Side-chain changes in a nanobody against a Mesorhizobium lipocalin-like protein

The target is a lipocalin-like domain-containing protein from Mesorhizobium, or possibly one domain of it. The site lies mostly on its strands and adjoining loops, where small and nonpolar residues sit beside a lysine and several aspartates.

Target sequence: MPPGEDVPAKYVAFSGIWGGQLDGMYDGKLAVLTITRGGNVTATYAWGDVADNKPGVADGEGKIFGNTLKLRRLPNGADVSAVIQADGTLAVTYGLADRTYTGTFTKQ

Starting binder, a 122-residue nanobody: EVKLVESGGGLVQPGGSLRLSCAASGFSIILNDLAWYRQTPGKQRDLVADISDSGRTNYGDSVKGRFTISRDNTKNTVYLQMNSLKPEDTAVYYCTANLPFKSSPYYQYSSWGQGTQVTVSS

A model of the two together, with the target as the first chain:
Amino acid sequence: MPPGEDVPAKYVAFSGIWGGQLDGMYDGKLAVLTITRGGNVTATYAWGDVADNKPGVADGEGKIFGNTLKLRRLPNGADVSAVIQADGTLAVTYGLADRTYTGTFTKQ
Amino acid sequence: EVKLVESGGGLVQPGGSLRLSCAASGFSIILNDLAWYRQTPGKQRDLVADISDSGRTNYGDSVKGRFTISRDNTKNTVYLQMNSLKPEDTAVYYCTANLPFKSSPYYQYSSWGQGTQVTVSS
Repeated sequence: MPPGEDVPAKYVAFSGIWGGQLDGMYDGKLAVLTITRGGNVTATYAWGDVADNKPGVADGEGKIFGNTLKLRRLPNGADVSAVIQADGTLAVTYGLADRTYTGTFTKQ
Repeated sequence: EVKLVESGGGLVQPGGSLRLSCAASGFSIILNDLAWYRQTPGKQRDLVADISDSGRTNYGDSVKGRFTISRDNTKNTVYLQMNSLKPEDTAVYYCTANLPFKSSPYYQYSSWGQGTQVTVSS
């Protein structure tokens, strides 16, 4: 389904399914499900192993601020944000238990 | 609560058809690999079919050409279309959702439902 025609193009750039590895080793996938005109987002995030945390998947809610999508804290305690890059990738930051993991996710 | 519920089983004659459904609740299936397994009493569950998050399918040898797995992410549901049913297809059918990270040691982490009985007999 195309985004609503009143959703700014800058928000639409976040649409789709994104995948990559955090710190080059920990799998992650982000599906941006809906985006409103105001930049409110529903999403699903799947995480592989991250240190001692077992992999999982959860639905989440978030908001776009400028070029950054920030999700509400996930049920595993993780804070996820993504910055849209000029080359069409996402620079993802995954924060868990006072540790920060980063990676580049590409549209799948 | 994360939940998978199978439905659509029943009694059918050889050569008949059934369509199984598995509805997920508590999470979106869009990022999951999904599968159907079946089990007869006293035996381990056998893979029937699987479908990746990108739609790639795989089938057990005994069901190739007769069964079709599909998914509808907007309805949060996975399906198994079973044609040309044989008595050997009699089993409890289970659906499952795996993470899409096949290289991870946790790829085998699965949620299971209660199953749906399929009985093929004259």

Numbering runs sequentially along each chain and follows no antibody scheme. The binder meets the site with its loops CDR1, CDR2 and CDR3. All structures and effects on binding come from computed models of the complex, and none is measured.

In round 1, is binding better after S28T, or not?

Prediction: Better, yes. In the binder's CDR1, S28 makes a backbone hydrogen bond to target D59. Threonine keeps this and also bonds to D59 through its side chain, perhaps because its branched shape holds the hydroxyl in a useful orientation. S28T is carried forward in the running best.

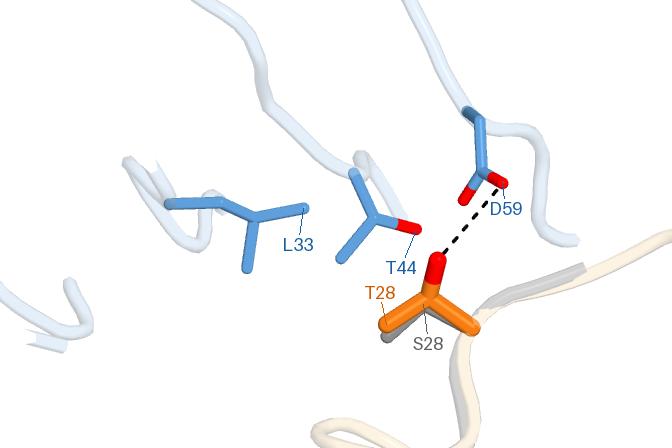
S28T with target L33, T44 and D59, showing the old side chain in gray, the new one in orange and target residues in blue. Only one of the repeated predictions is pictured each time, with dashes for its possible hydrogen bonds; some don't hold up in repeat predictions, and the text doesn't count them.

In round 2, how is binding affected by N32I/F101H?

Prediction: Negatively, and by a lot. In the running best, N32 of CDR1 only grazes target V57, while F101 of CDR3 lies across target D27, G28, K29, A46, W47 and G48. The variant cannot be placed reliably. Glycines leave a flat surface that may suit a phenyl ring better than polar histidine, though either change could be responsible.

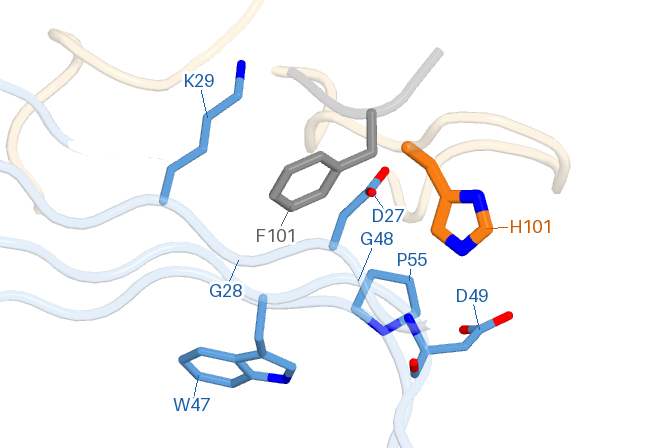
F101H beside target D27, G28, K29, W47 and G48.

Would D53S/F101S, in round 3, be a step backward for this binder?

Prediction: Yes, binding worsens greatly. D53 in the binder's CDR2 forms a salt bridge with target K29, a lysine that binder F101 also rests against. The serines supply neither the charge nor the ring, and no dependable arrangement of the complex emerges. Both losses plausibly matter, but their shares are unknown.

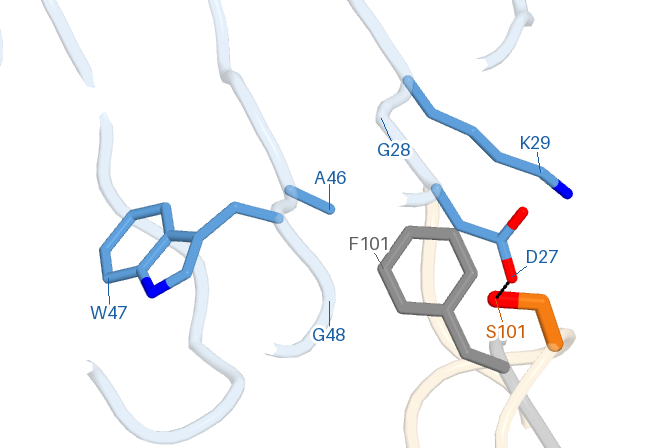
F101S with target D27, G28, K29, A46, W47 and G48.

Does L31F, in round 4, hurt the binder's binding?

Prediction: No, binding is essentially unchanged. L31 in CDR1 sits against target K29, A31, T44, Y45 and A46. Phenylalanine gives up Y45 and reaches target I17 and L30. Nearby, binder I30 trades target L33 for T44, while binder F27 and P100 gain target V57 and G56, respectively. The larger nonpolar group seems to fit without net benefit, and the running best keeps leucine.

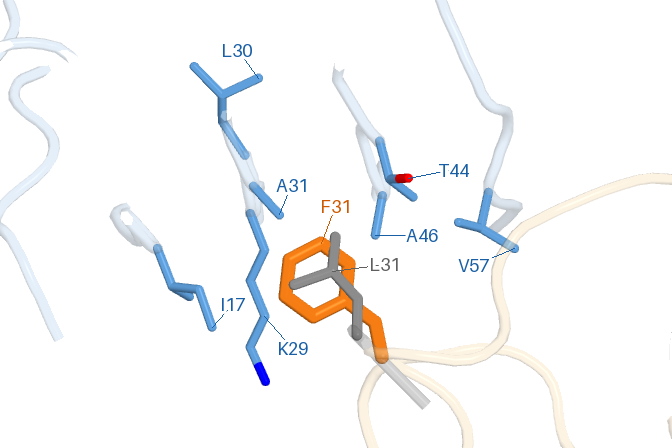
L31F among target I17, K29, L30, A31, T44 and A46.

For the N32Y/F101M variant of round 5, in which direction does binding move, if any?

Prediction: Steeply downward. Tyrosine adds bulk where binder N32 brushes target V57, and methionine puts a flexible chain in place of the flat ring over target G28 and G48. The binder's position becomes uncertain, so crowding and lost ring packing remain only possible explanations.

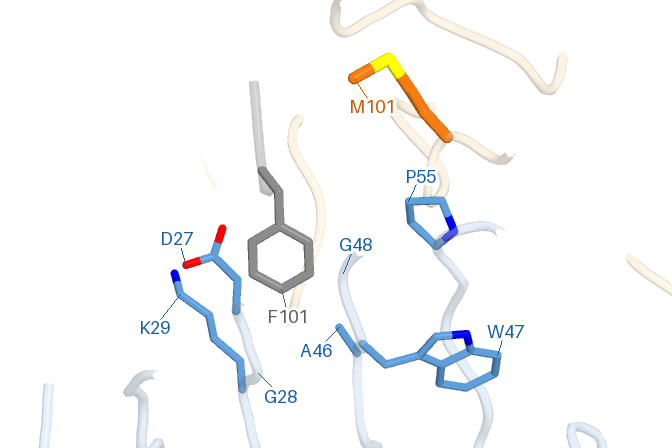
F101M, overlaid on the earlier design's pose, with target G28, K29, A46, W47 and G48.

If you try L31Y/F101L in round 6, what outcome would you anticipate?

Prediction: A large decline. Binder L31 and F101 both lean on target K29 and A46, and with both replaced the model finds no trustworthy fit. Since position 31 tolerates phenylalanine, ring size alone is an unlikely cause. The tyrosine hydroxyl or the loss of the aromatic face at 101 is more plausible.

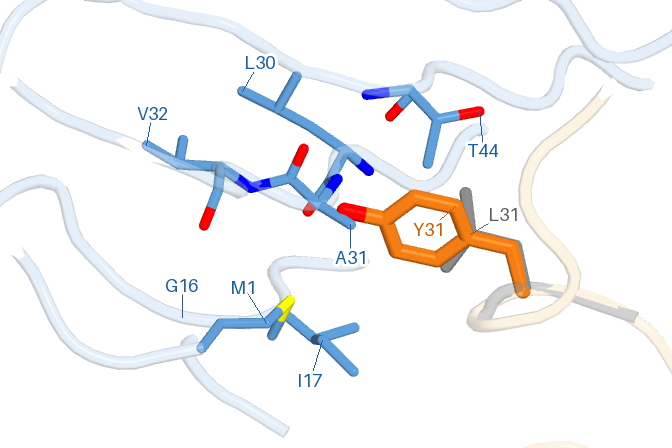
L31Y, superimposed on the earlier design's pose, near target I17, L30, A31 and T44.

In round 7, is binding better after F101Y/P105W, or not?

Prediction: Not better; it's worse. Tyrosine retains the ring at binder position 101 but adds a hydroxyl. Tryptophan replaces a CDR3 proline that only skims target D49 and may help shape the loop. The drop is smaller than for the earlier F101 variants, possibly because the phenyl ring survives, although the new contacts are unresolved.

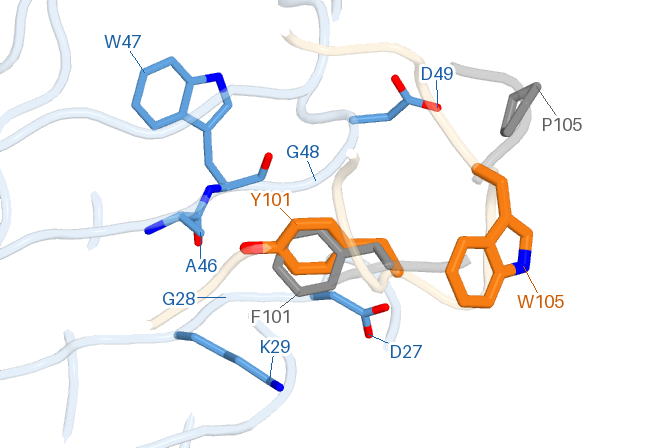
F101Y/P105W with target D27, K29, W47, G48 and D49.

How does F27D/P100M affect binding in round 8?

Prediction: Very negatively. Binder F27 in CDR1 lies at the edge of target D59, and P100 in CDR3 rests on target A46. Aspartate could bring like charges together, while losing proline could loosen the loop just before F101. Without a reliable model of the bound variant, both ideas are conjecture.

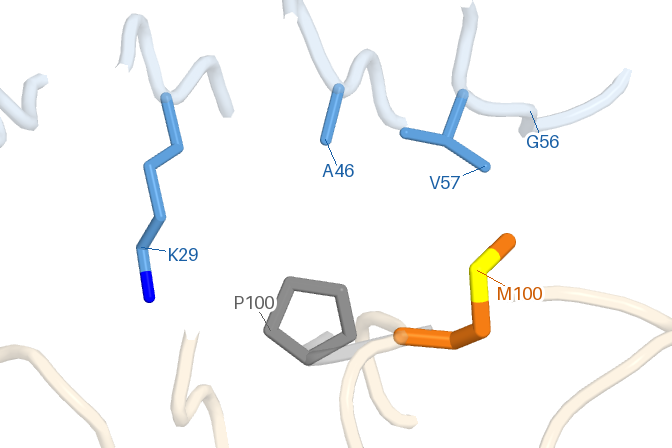
P100M near target K29, A46, G56 and V57.

Would T28M/S104F be a step backward in round 9?

Prediction: Yes, a long one. Methionine lacks the hydroxyl with which binder T28 bonds to target D59. Phenylalanine puts a large ring where S104 of CDR3 lightly meets target D49 and P55. No convincing placement results, and the effects of the missing hydroxyl and the added bulk cannot be separated.

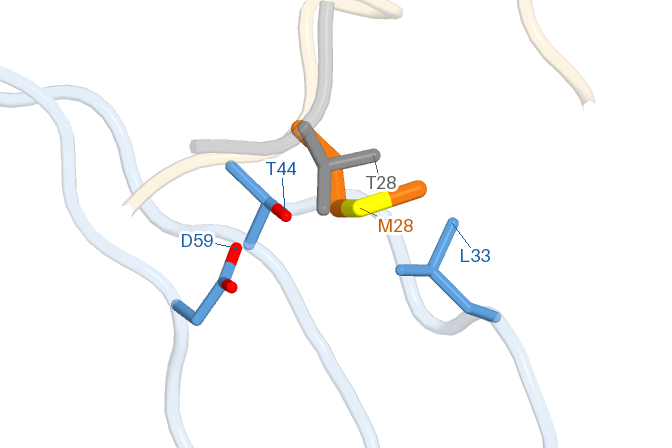
T28M beside target L33, T44 and D59.

Does I30W/L99Y hurt binding in round 10?

Prediction: Yes, badly. Binder I30 in CDR1 nestles against target I17 and L33, and L99 in CDR3 covers target P55, G56 and V57. Large aromatics may overfill one or both of these spots, but the variant's geometry is too uncertain to tell. The running best still carries only S28T.

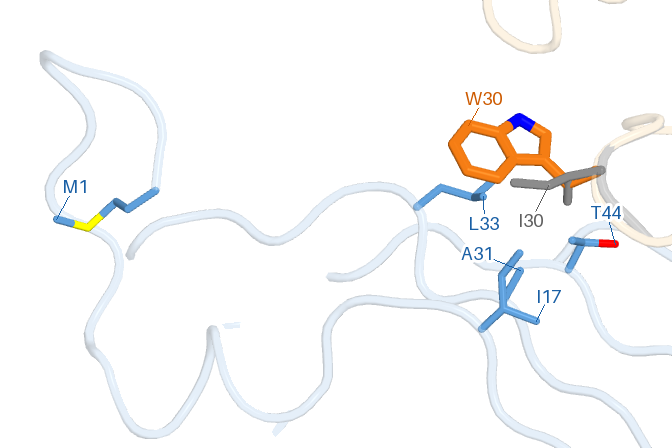
I30W with target I17, A31, L33 and T44.

For N32L/L99I in round 11, which way does binding go, if it moves?

Prediction: Upward, by a wide margin. Binder L32 settles onto target V57, which asparagine hardly reaches, and I99 keeps the contacts with target P55, G56 and V57. Binder S104 also gains contact with target G48 and a hydrogen bond to the backbone of D49. Pairing leucine with nonpolar valine is a reasonable explanation, though neither change is tested alone. Both join S28T in the running best.

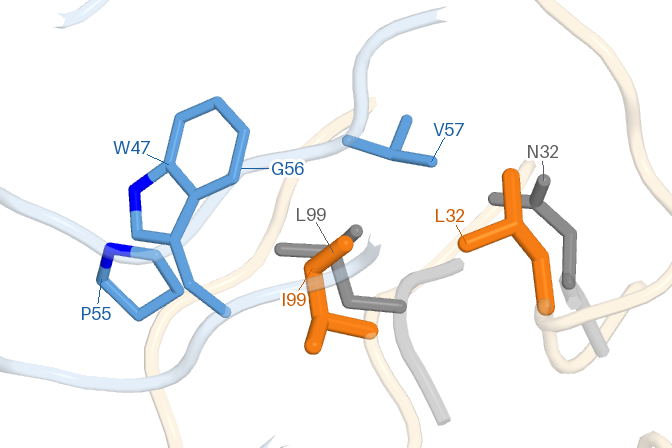
N32L/L99I against target W47, P55, G56 and V57.

What would you anticipate from L31D in round 12?

Prediction: A severe decline. In the running best, binder L31 spans target K29, L30, A31, T44, Y45 and A46. With aspartate there, the binder has no well-defined position. Burying a short, charged group on this largely nonpolar patch probably costs more than the nearby lysine can repay.

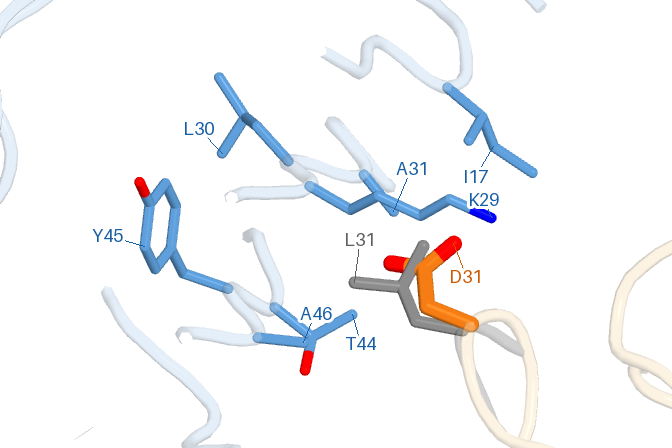
L31D, laid over the earlier design's pose, with target K29, L30, A31, T44, Y45 and A46.

Is binding better after L31Q/D53Q in round 13, or not?

Prediction: It's far worse. Glutamine brings a polar amide to the patch that binder L31 covers, and at binder position 53 it removes the charge that pairs with target K29. The modelled complex is unreliable. The result fits a need for nonpolar character at 31 but does not establish what the salt bridge is worth.

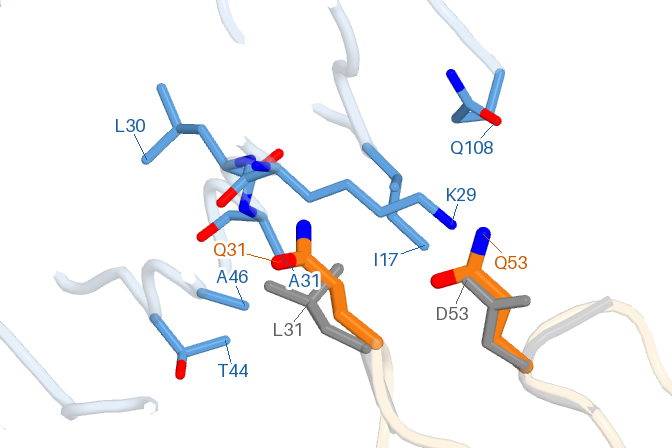
L31Q/D53Q, placed on the earlier design's pose, near target K29, A31, T44, A46 and Q108.

In round 14, how is binding affected by L31V?

Prediction: Negatively, and strongly so. Of the target residues that leucine touches, the shorter valine retains only K29. Binder S104 also loses its contact with target G48 and its bond to the D49 backbone. Being nonpolar is apparently not enough at position 31, where the side chain also seems to need leucine's reach.

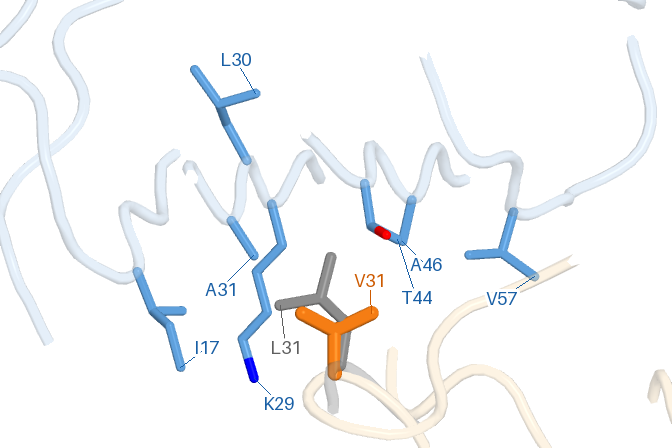
L31V with target K29, L30, A31, T44 and A46.

Would L32G/I99R set the binder back in round 15?

Prediction: Yes, binding worsens sharply. Binder L32 and I99 converge on target V57, with I99 extending over P55 and G56. Glycine removes one side chain and arginine makes the other long and charged. The variant has no credible docked arrangement, presumably because this nonpolar cluster is disrupted.

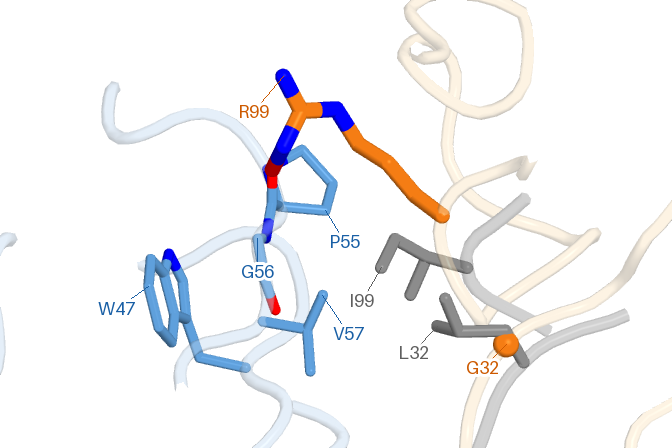
L32G/I99R beside target W47, P55, G56 and V57.

Does I99L/Y107P hurt binding in round 16?

Prediction: No, it helps. Back at binder position 99, leucine touches target P55, G56 and V57 just as isoleucine does. Position 107 in CDR3 has no lasting target contact before or after. Binder S103 loses a hydrogen bond to target D27, and S104 loses its hold on target G48 and D49, so the contacts do not explain the gain. Proline might favor a useful loop shape. Both changes are kept.

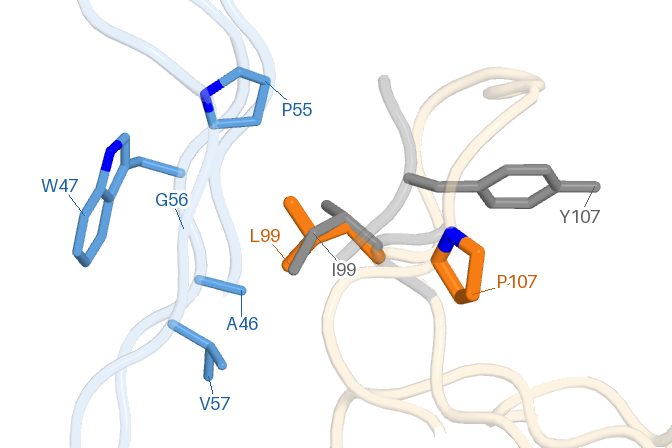
I99L/Y107P with target A46, W47, P55, G56 and V57.

Which design ranks highest overall?

It is the round 16 design, which differs from the start by S28T/N32L/Y107P, position 99 having returned to leucine. Its predicted binding is far better than the start's, and its interface is modelled with confidence.

Final sequence: EVKLVESGGGLVQPGGSLRLSCAASGFTIILLDLAWYRQTPGKQRDLVADISDSGRTNYGDSVKGRFTISRDNTKNTVYLQMNSLKPEDTAVYYCTANLPFKSSPYPQYSSWGQGTQVTVSS

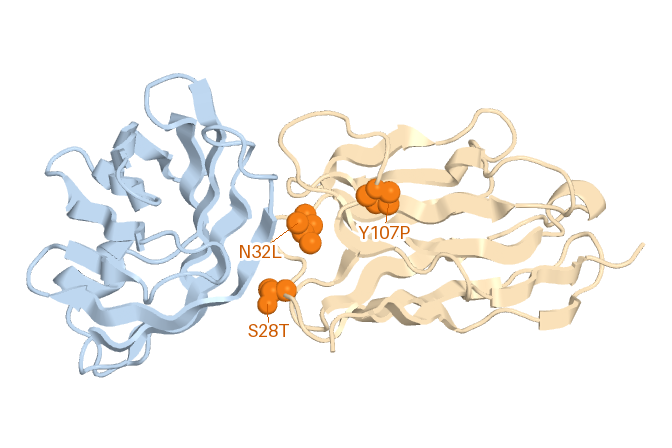
The whole final complex, with the target in pale blue, the binder in pale orange and the S28T/N32L/Y107P side chains as orange spheres.

What does this target want from a binder?

In CDR1, the predictions favor threonine at 28 to hydrogen bond with target D59, and a nonpolar side chain at 31 long enough to cover the strands around target A31, T44 and A46. Leucine and phenylalanine serve about equally there, while valine and aspartate are to be avoided. These preferences rest on single changes.

The rest comes from paired changes and is less certain. The predictions favor aliphatic side chains on the nonpolar patches: binder I30 against target I17 and L33, and binder L32 with leucine or isoleucine at 99 around target V57. They also favor keeping binder D53 and P100 beside target K29, and binder F101 over target G28 and G48. Proline at binder position 107 accompanies a gain without steady contact of its own. Every variant that replaces F101 is predicted to bind less well, as are those that remove the charge at 53, bring large aromatics to 30 and 99, or put glycine and arginine into the cluster around target V57.